# A minibinder against the electron transfer flavoprotein small subunit

The target is the electron transfer flavoprotein small subunit from Anaerostipes, or possibly one domain of it: MNILVYLKEVPPKEEQVKYQTAEGISDSDKNVLKEALNLRDQEGGGTVTAMVIGPPEAEKTAREALTWGVDRAVLVFKKETGDISHSAKLLAGAIEAEGMFDIILCGRQAIDGDAAHMAAITAFFLKIPLIAYSKKMKVSDKKIFNWCMALEGTERTESSLPALVLSVREDNALRHPNVADIMSAYAESTVIPVSKAEQGKTKKIIKQVREYIPDEAPKNRQMLTGRDEQELAEKLWQLIKEKEAV

The starting design is a 92-residue minibinder: MIKEIDVDEALEHMRSFYEEAREFVEEEGDDELARELLDLISGGRYPEEIEEVVRGIREGDRETALKALSLVIIAFYRNTGMIRIKSEEELS

Structure prediction before any mutation:
């Protein structure tokens, strides 16, 4: 079983200082790493490859993933902050360059539209199923089964491999870095490979790409409400018409 | 029960997915690629609306395309857990 884990994009140092983001692998991403490693072990072996998108300083995050026991870590180079579509195309290209994976695994905290958008575009370019909001997965007979959180319950899905899974599982078995993996990760001979491949070449990300402000969004969030999807869609459409947005 | 979504987030996703679909249809001449993208994000739902998005872009009818895309985006939100559920008491 060959599993790829996508870790959250690492912003340039300027943005890290501006938003006071911690360096290294987030707690959410650590859960995804644990999930991948446990699945590899349960399936009788295979590989776990971690990928990190970012500028050269993101090498530190890729190297940290090695301390968790992943078999390989790759830096997907992205020079400048851009939109999510550009990041997804870079990721898809890097995945194809690395080879065949059975499962591509991404973490998702509660409500995180950027993670969902990233996952959708990546799965699209790879031409594989997207399985979102999964809290449990099981592999059998070249198929993947997921128990996905739905509006009023759990939806069980069945899909072929390969597949991209956006996971919200939180109860993974305890794992921690061990000394051998730490020593190997930081050995002088251990080099983090760099990928620059793109899928379907996006022309470019415009300077109009807005600065993403994750948890510090404006306090005046506007919400739409409705009793069903049709009503929500109609209200969204009316709002677009009134504001001439999009 | 009442379903709730974030407006600014939804508009951003509308813009991004519309532009990607528009590039496939208008710049690359590949309507099928646009359909594949929209089908993926909708989870296979609303095939008629997907066709309306593609056709609207092809024919330069932006209003028809955006109206249909609104439902596709709501399906995307359903599939990815971005629809919140609230009781009517919470909204009073």
């Amino acid at each position: 079983m060959n599993i790829l884990v996508y870790l959250k994009e690492v912003p340039p140092k300027e943005e890290q200082v501006k938003y006071q983001t911690a360096e290294g692998i987030s707690d959410s991403d650590k859960n995804v790493l644990k999930e991948a490693l446990n699945l590899r072990d349960q399936e009788g072996g295979g590989t776990v490859t971690a990928m990190v998108i970012g500028p050269p300083e993101a090498e530190k995050t890729a190297r940290e993933a090695l301390t968790w026991g992943v078999d390989r870590a790759v830096l997907v180079f992205k020079k400048e902050t851009g939109d999510i579509s550009h990041s997804a195309k870079l990721l898809a290209g890097a995945i194809e360059a690395e080879g065949m994976f059975d499962i591509i695994l991404c973490g998702r905290q509660a409500i995180d539209g950027d993670a969902a958008h990233m996952a959708a575009i990546t799965a699209f370019f790879l031409k594989i199923p997207l399985i979102a909001y999964s809290k449990k997965m099981k592999v059998s007979d070249k198929k993947i089964f997921n128990w996905c959180m739905a509006l009023e319950g759990t939806e069980r899905t069945e899909s072929s491999l390969p597949a991209l899974v956006l996971s919200v599982r939180e109860d993974n078995a305890l794992r921690h870095p061990n000394v051998a993996d730490i020593m190997s990760a930081y050995a002088e001979s251990t080099v983090i490979p760099v990928s620059k491949a793109e899928q379907g070449k996006t022309k470019k990300i415009i300077k109009q790409v807005r600065e993403y402000i994750p948890d510090e969004a404006p306090k005046n969030r506007q919400m739409l409400t409705g009793r069903d999807e049709q009503e929500l869609a109609e209200k969204l459409w009316q709002l677009i018409k009134e504001k001439e947005a999009v | 029960m009442i379903k709730e979504i974030d407006v600014d987030e939804a508009l951003e996703h509308m813009r991004s997915f519309y532009e990607e679909a528009r590039e496939f249809v208008e710049e690359e001449g590949d309507d099928e690629l646009a359909r594949e993208l929209l089908d993926l994000i909708s989870g296979g739902r609303y095939p008629e609306e997907i066709e309306e998005v593609v056709r609207g872009i092809r024919e330069g009818d932006r209003e028809t395309a955006l109206k249909a895309l609104s439902l596709v985006i709501i399906a995307f939100y359903r599939n990815t857990g971005m629809i919140r559920i609230k009781s009517e008491e919470e909204l009073s």

The binder's first strand pairs with the target's strand at M223 to G226. Its first and second helices cover the target helix bearing H117 and F124, with the first also passing the loop around G113. Its fourth helix lies against the target helix bearing E229, A233 and W237.

All structures and effects described here are computed predictions, not measurements. Each round mutates the current lead, initially the starting design.

## The paired strand and flanking helices

Round 1. With E4Y, L11V, E20Q and F76K, the binder may well bind much less avidly. The variant cannot be placed reliably, so only the old contacts offer clues. Valine shortens a side chain that rests on target I240 and A245, while lysine brings a charge to where phenylalanine covers target A116 and A120. Either could hurt, but no mutation is isolated.

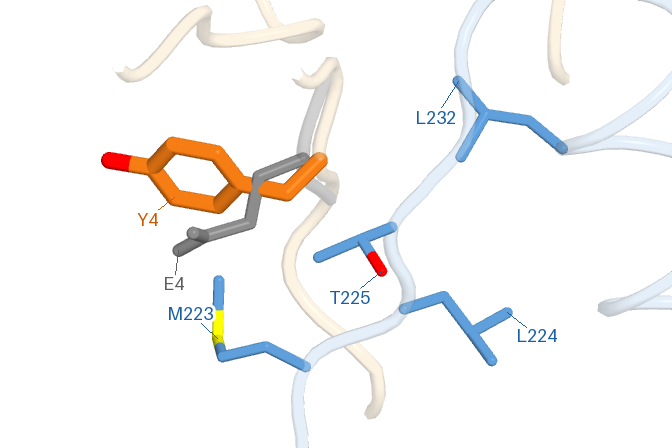
E4Y near target M223 and T225, with the variant laid onto the earlier pose, the old side chain gray, the new one orange and target residues blue. Each close-up shows one of several predicted models, with close polar atoms joined by dashes; only those that persist from model to model count as bonds in the text.

Round 2. Our model estimates that L71V leaves binding essentially unchanged. Leucine sits against target Q230 and A233, whereas the shorter valine only grazes A233. That packing seems dispensable, or is offset by new contacts elsewhere, such as binder I73 against target L236. The current lead keeps leucine.

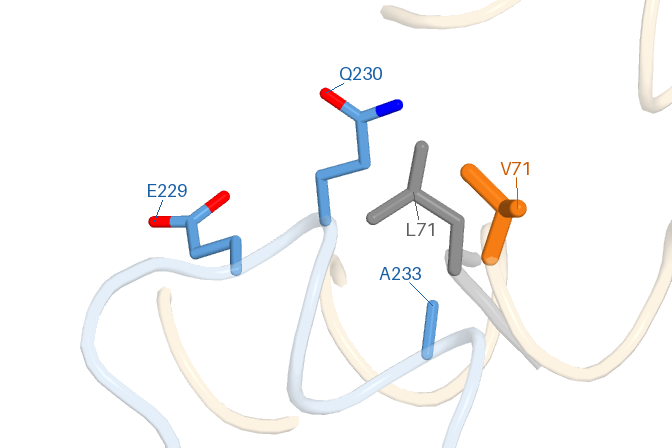
L71V beside target E229, Q230 and A233.

Round 3. The combination of E4K, E9F, R15E and I83V is thought to leave the binder less able to bind, and is dropped. Phenylalanine still touches target G113 but cannot reproduce glutamate's hydrogen bond to its backbone. Binder position 4 loses target M223, and position 83 exchanges target L151 and L232 for E158. The pose also shifts, making the cause hard to assign.

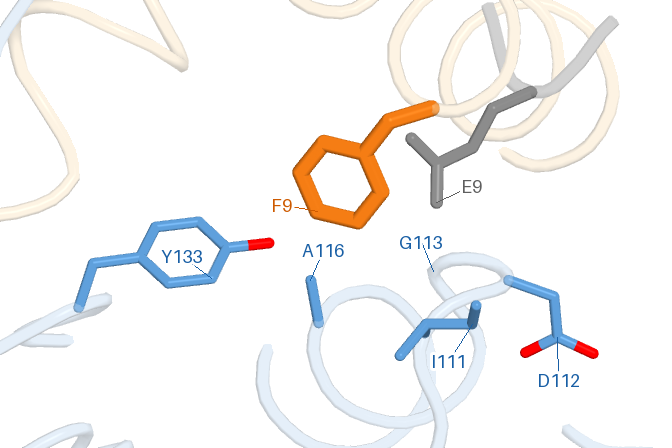
E9F beside target I111, D112 and G113.

Round 4. With E9D, the binder is predicted to bind more avidly, and this becomes the current lead. At the start of the first helix, aspartate gives up the hydrogen bond to target G113, settles against D112 and forms a salt bridge with R221. The charge is unchanged, so the benefit probably comes from where the shorter side chain holds its carboxylate.

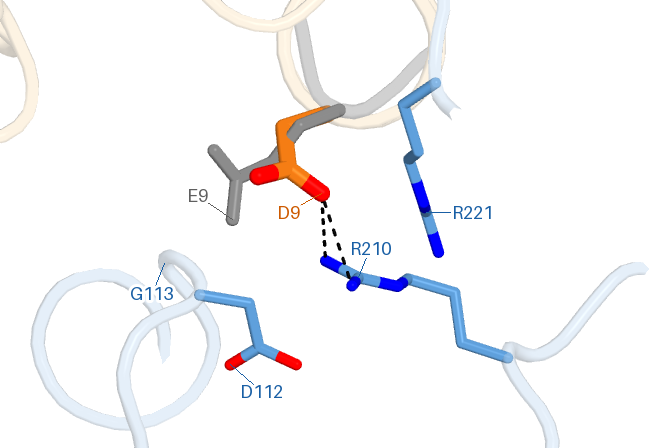
E9D among target D112, G113, R210 and R221.

Round 5. Our model estimates that K3E, D6E, E23D and G81A together diminish binding, so none is kept. Binder position 3 retains its backbone hydrogen bond to target G226 but loses its packing against L151 and D228. Target R221 also loses its salt bridges to binder positions 6 and 9. These losses plausibly outweigh the new contacts of binder A81 with target R108 and Y133.

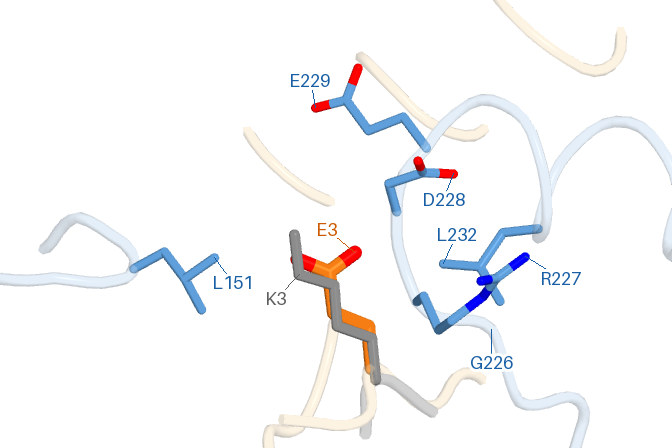
K3E near target L151, G226 and D228.

Round 6. K3L is expected to leave the binder better able to bind, and it joins E9D in the current lead. Leucine preserves the strand pairing at target G226 and the contact with D228, while trading L151 for L232. An uncharged, hydrophobic side chain seems to suit this partly nonpolar spot better than lysine, whose charge is costly to shield from water.

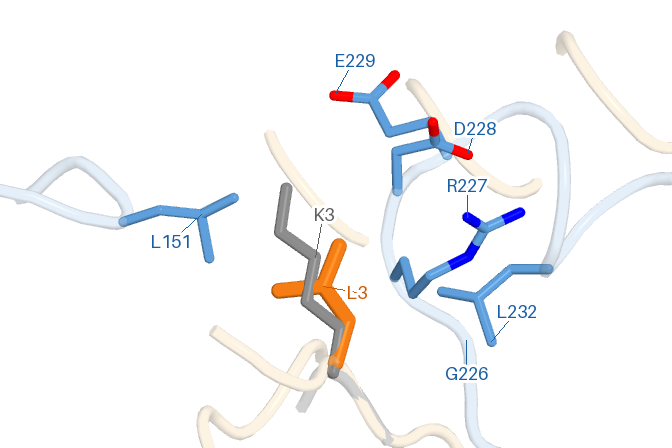
K3L near target L151, D228 and L232.

## The first helix and surrounding contacts

Round 7. With E12R, predicted binding is far weaker, and glutamate stays. It only brushes target R210, whereas arginine lies against target Y212 and hydrogen-bonds to it. The binder shifts, and its D9 and H13 lose contacts with the target loop at D112 and G113. That displacement may matter more than the arginine's own contacts.

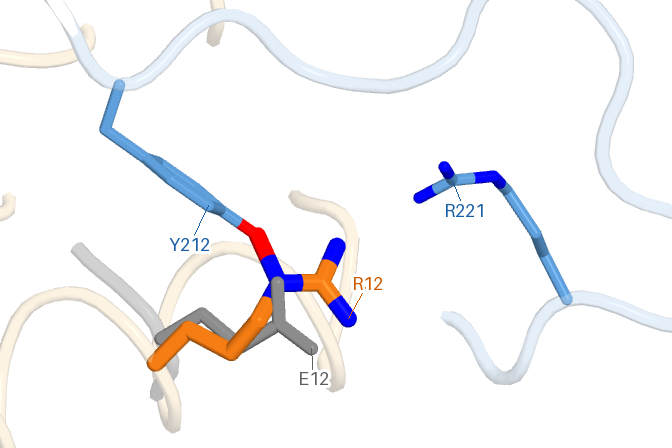
E12R near target Y212 and R221, with the old binder laid onto the new pose.

Round 8. Our model estimates that L11M sharply diminishes binding, so leucine stays. It fits against target L236, I240 and K243, while methionine misses L236, and binder H13 also loses contacts with target D112 and D114. The branched shape of leucine probably seats the first helix better than a flexible chain of similar size.

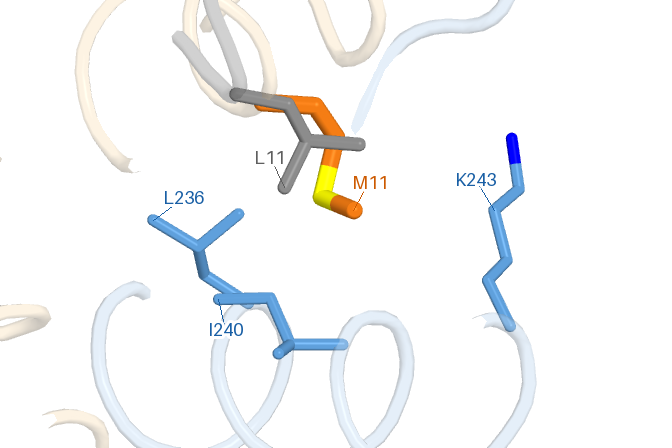
L11M against target L236, I240 and K243.

Round 9. Y46D is thought to leave the binder about as able to bind as before, and is not adopted. The loop tyrosine hydrogen-bonds to target E229, while aspartate finds no lasting partner. This hydrogen bond apparently contributes little, as is common where water can substitute.

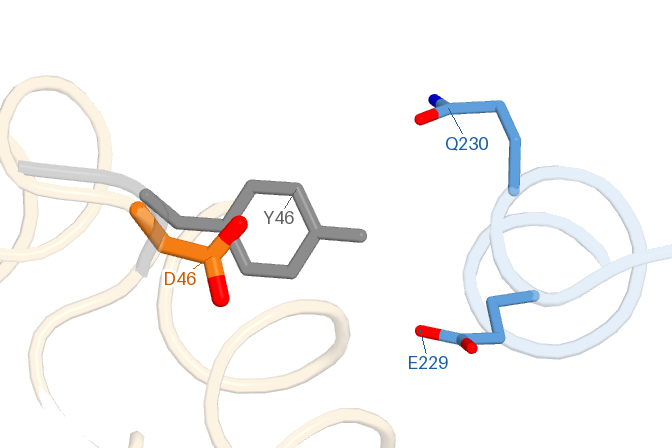
Y46D near target E229 and Q230.

Round 10. With E23R, the binder is expected to bind much less avidly, and the current lead stands. Glutamate lies just within reach of target K204. Arginine gains a hydrogen bond to target T202 but brings its positive charge close to target K89. Repulsion may unsettle the helix, since binder H13 also loses its hydrogen bond to target H117.

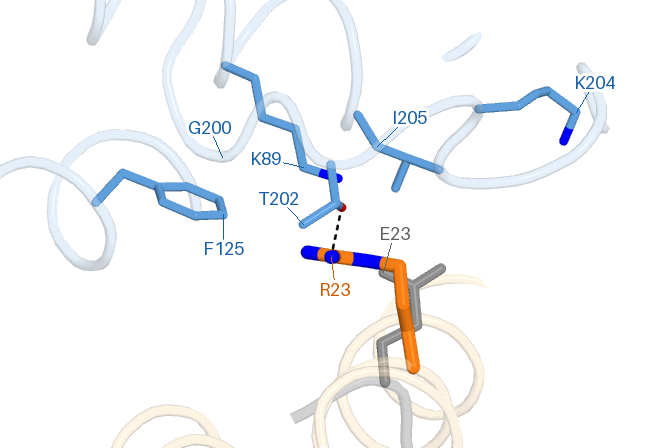
E23R among target K89, T202 and K204.

## The strand, the loops and adjoining helices

Round 11. Our model estimates that L3M makes no real difference to binding, so the current lead keeps leucine. Both residues pair with the backbone of target G226 and rest against D228 and L232, suggesting that this site accepts either hydrophobic shape.

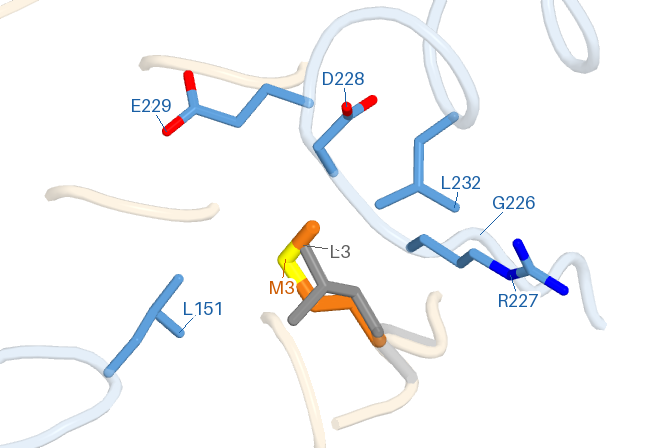
L3M beside target G226, D228 and L232.

Round 12. Together, E12T, S16D, E23F and I73L are predicted to leave the binder far less able to bind, and are discarded. Binder S16 hydrogen-bonds to target H117; aspartate instead bridges to target R210 but sits near the like-charged D114. Binder F23 finds target I205, while positions 12 and 73 remain marginal contacts. The lost hydrogen bond and added repulsion are plausible causes, though S16D is not tested alone.

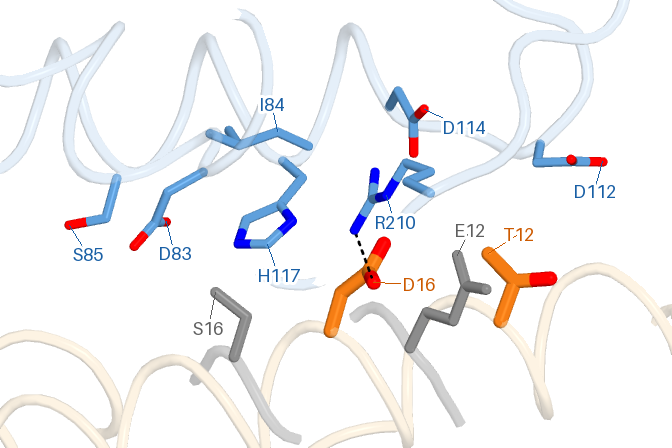
S16D and E12T near target D112, D114, H117 and R210.

Round 13. With L11M, F17N, I41N and M82Y, modelled binding falls steeply, and nothing carries forward. No trustworthy pose emerges. L11M is already unfavorable alone, and F17N removes an aromatic ring from target H117 and I121, which may compound the damage.

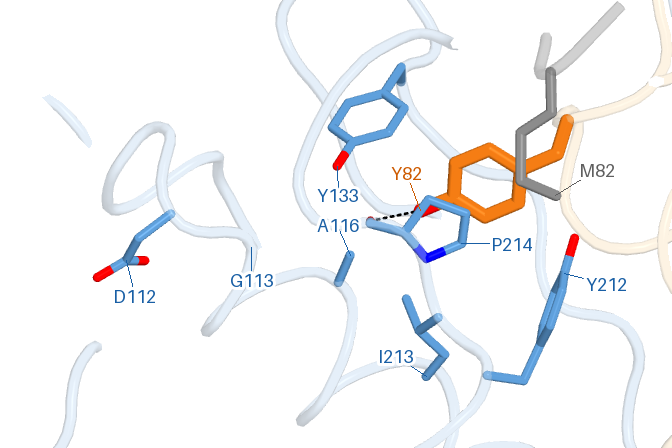
M82Y near target D112, G113 and Y133.

Round 14. Our model estimates that M82T greatly diminishes binding, so methionine stays. It reaches from a binder loop onto target G113, whereas threonine only skims I111, D112, G113 and Y133. Binder H13 again loses its hydrogen bond to target H117. A short, branched, polar residue probably cannot fill the space that methionine occupies.

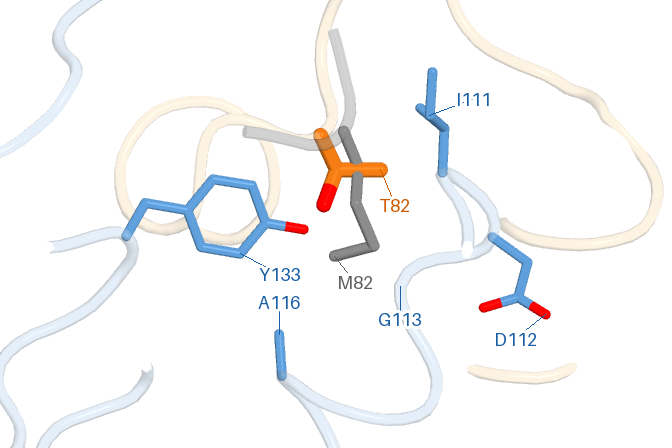
M82T beside target I111, D112, G113 and Y133.

Round 15. The combination of L3M, E12R, R15K and L71I is expected to leave the binder better able to bind, and becomes the current lead. Binder M3 adds target L151, I71 keeps leucine's partners, and position 15 still has no stable contact. Binder R12 now forms a salt bridge with target D114, despite the nearby positive charge of R210, and binder H13 hydrogen-bonds to D114 too. Since E12R alone fares badly, its effect seems to depend on context, and no single mutation can take the credit.

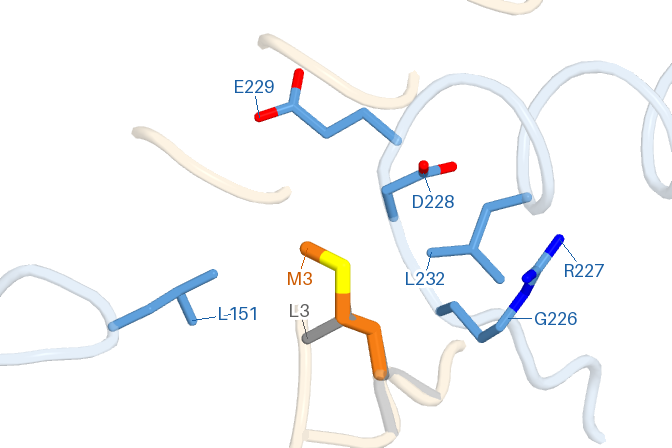
L3M among target L151, G226, D228 and L232.

Round 16. With M3L, the binder is predicted to bind much as before, and methionine is retained. Leucine keeps target G226, D228 and L232 while exchanging L151 for R227. Methionine is therefore unlikely to explain the previous round's gain.

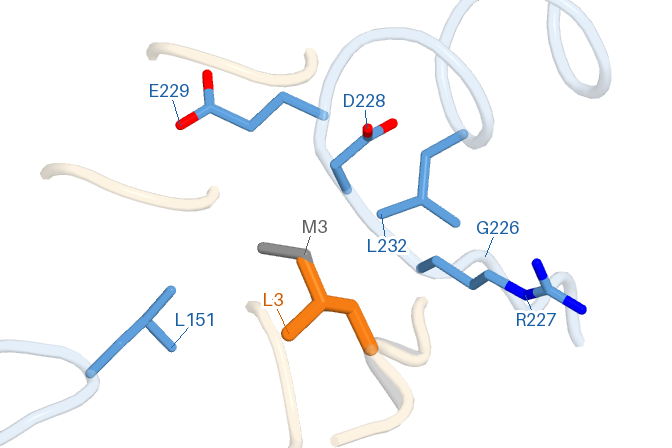
M3L beside target L151, R227, D228 and L232.

## The whole interface

The best design comes from round 15 and carries K3M, E9D, E12R, R15K and L71I. Its interface is confidently modelled, and it is predicted to bind far better than the starting design.

Its sequence is: MIMEIDVDDALRHMKSFYEEAREFVEEEGDDELARELLDLISGGRYPEEIEEVVRGIREGDRETALKALSIVIIAFYRNTGMIRIKSEEELS

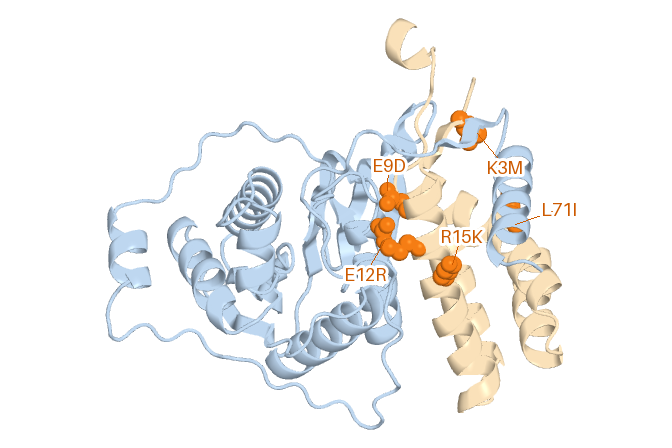
The final complex, with the target pale blue, the binder pale orange and side chains that differ from the start as orange spheres.

The predictions favor a binder that pairs its backbone with target Q222, L224 and G226 and covers both target helices with nonpolar side chains. Binder F17, F24, L40 and F76 cover the stretch from target A116 to F125, while binder L11, L66 and I74 meet the helix bearing W237. Of these binder residues, only L11 is tested alone, and it is strongly preferred to methionine.

Elsewhere on the binder, they favor leucine or methionine at position 3, aspartate at 9 and methionine at 82, with H13 held against target D112 to H117. Position 71 tolerates several aliphatic shapes, and the Y46 hydrogen bond appears optional. Arginine at 12 is favored only in the combination where it reaches target D114.

They disfavor arginine at binder position 23, close to target K89, and changes that pull the first helix away from the target's G113 loop. Less certainly, because these come only in combinations, they argue against an acid at binder position 16 and polar replacements for F17 or F76.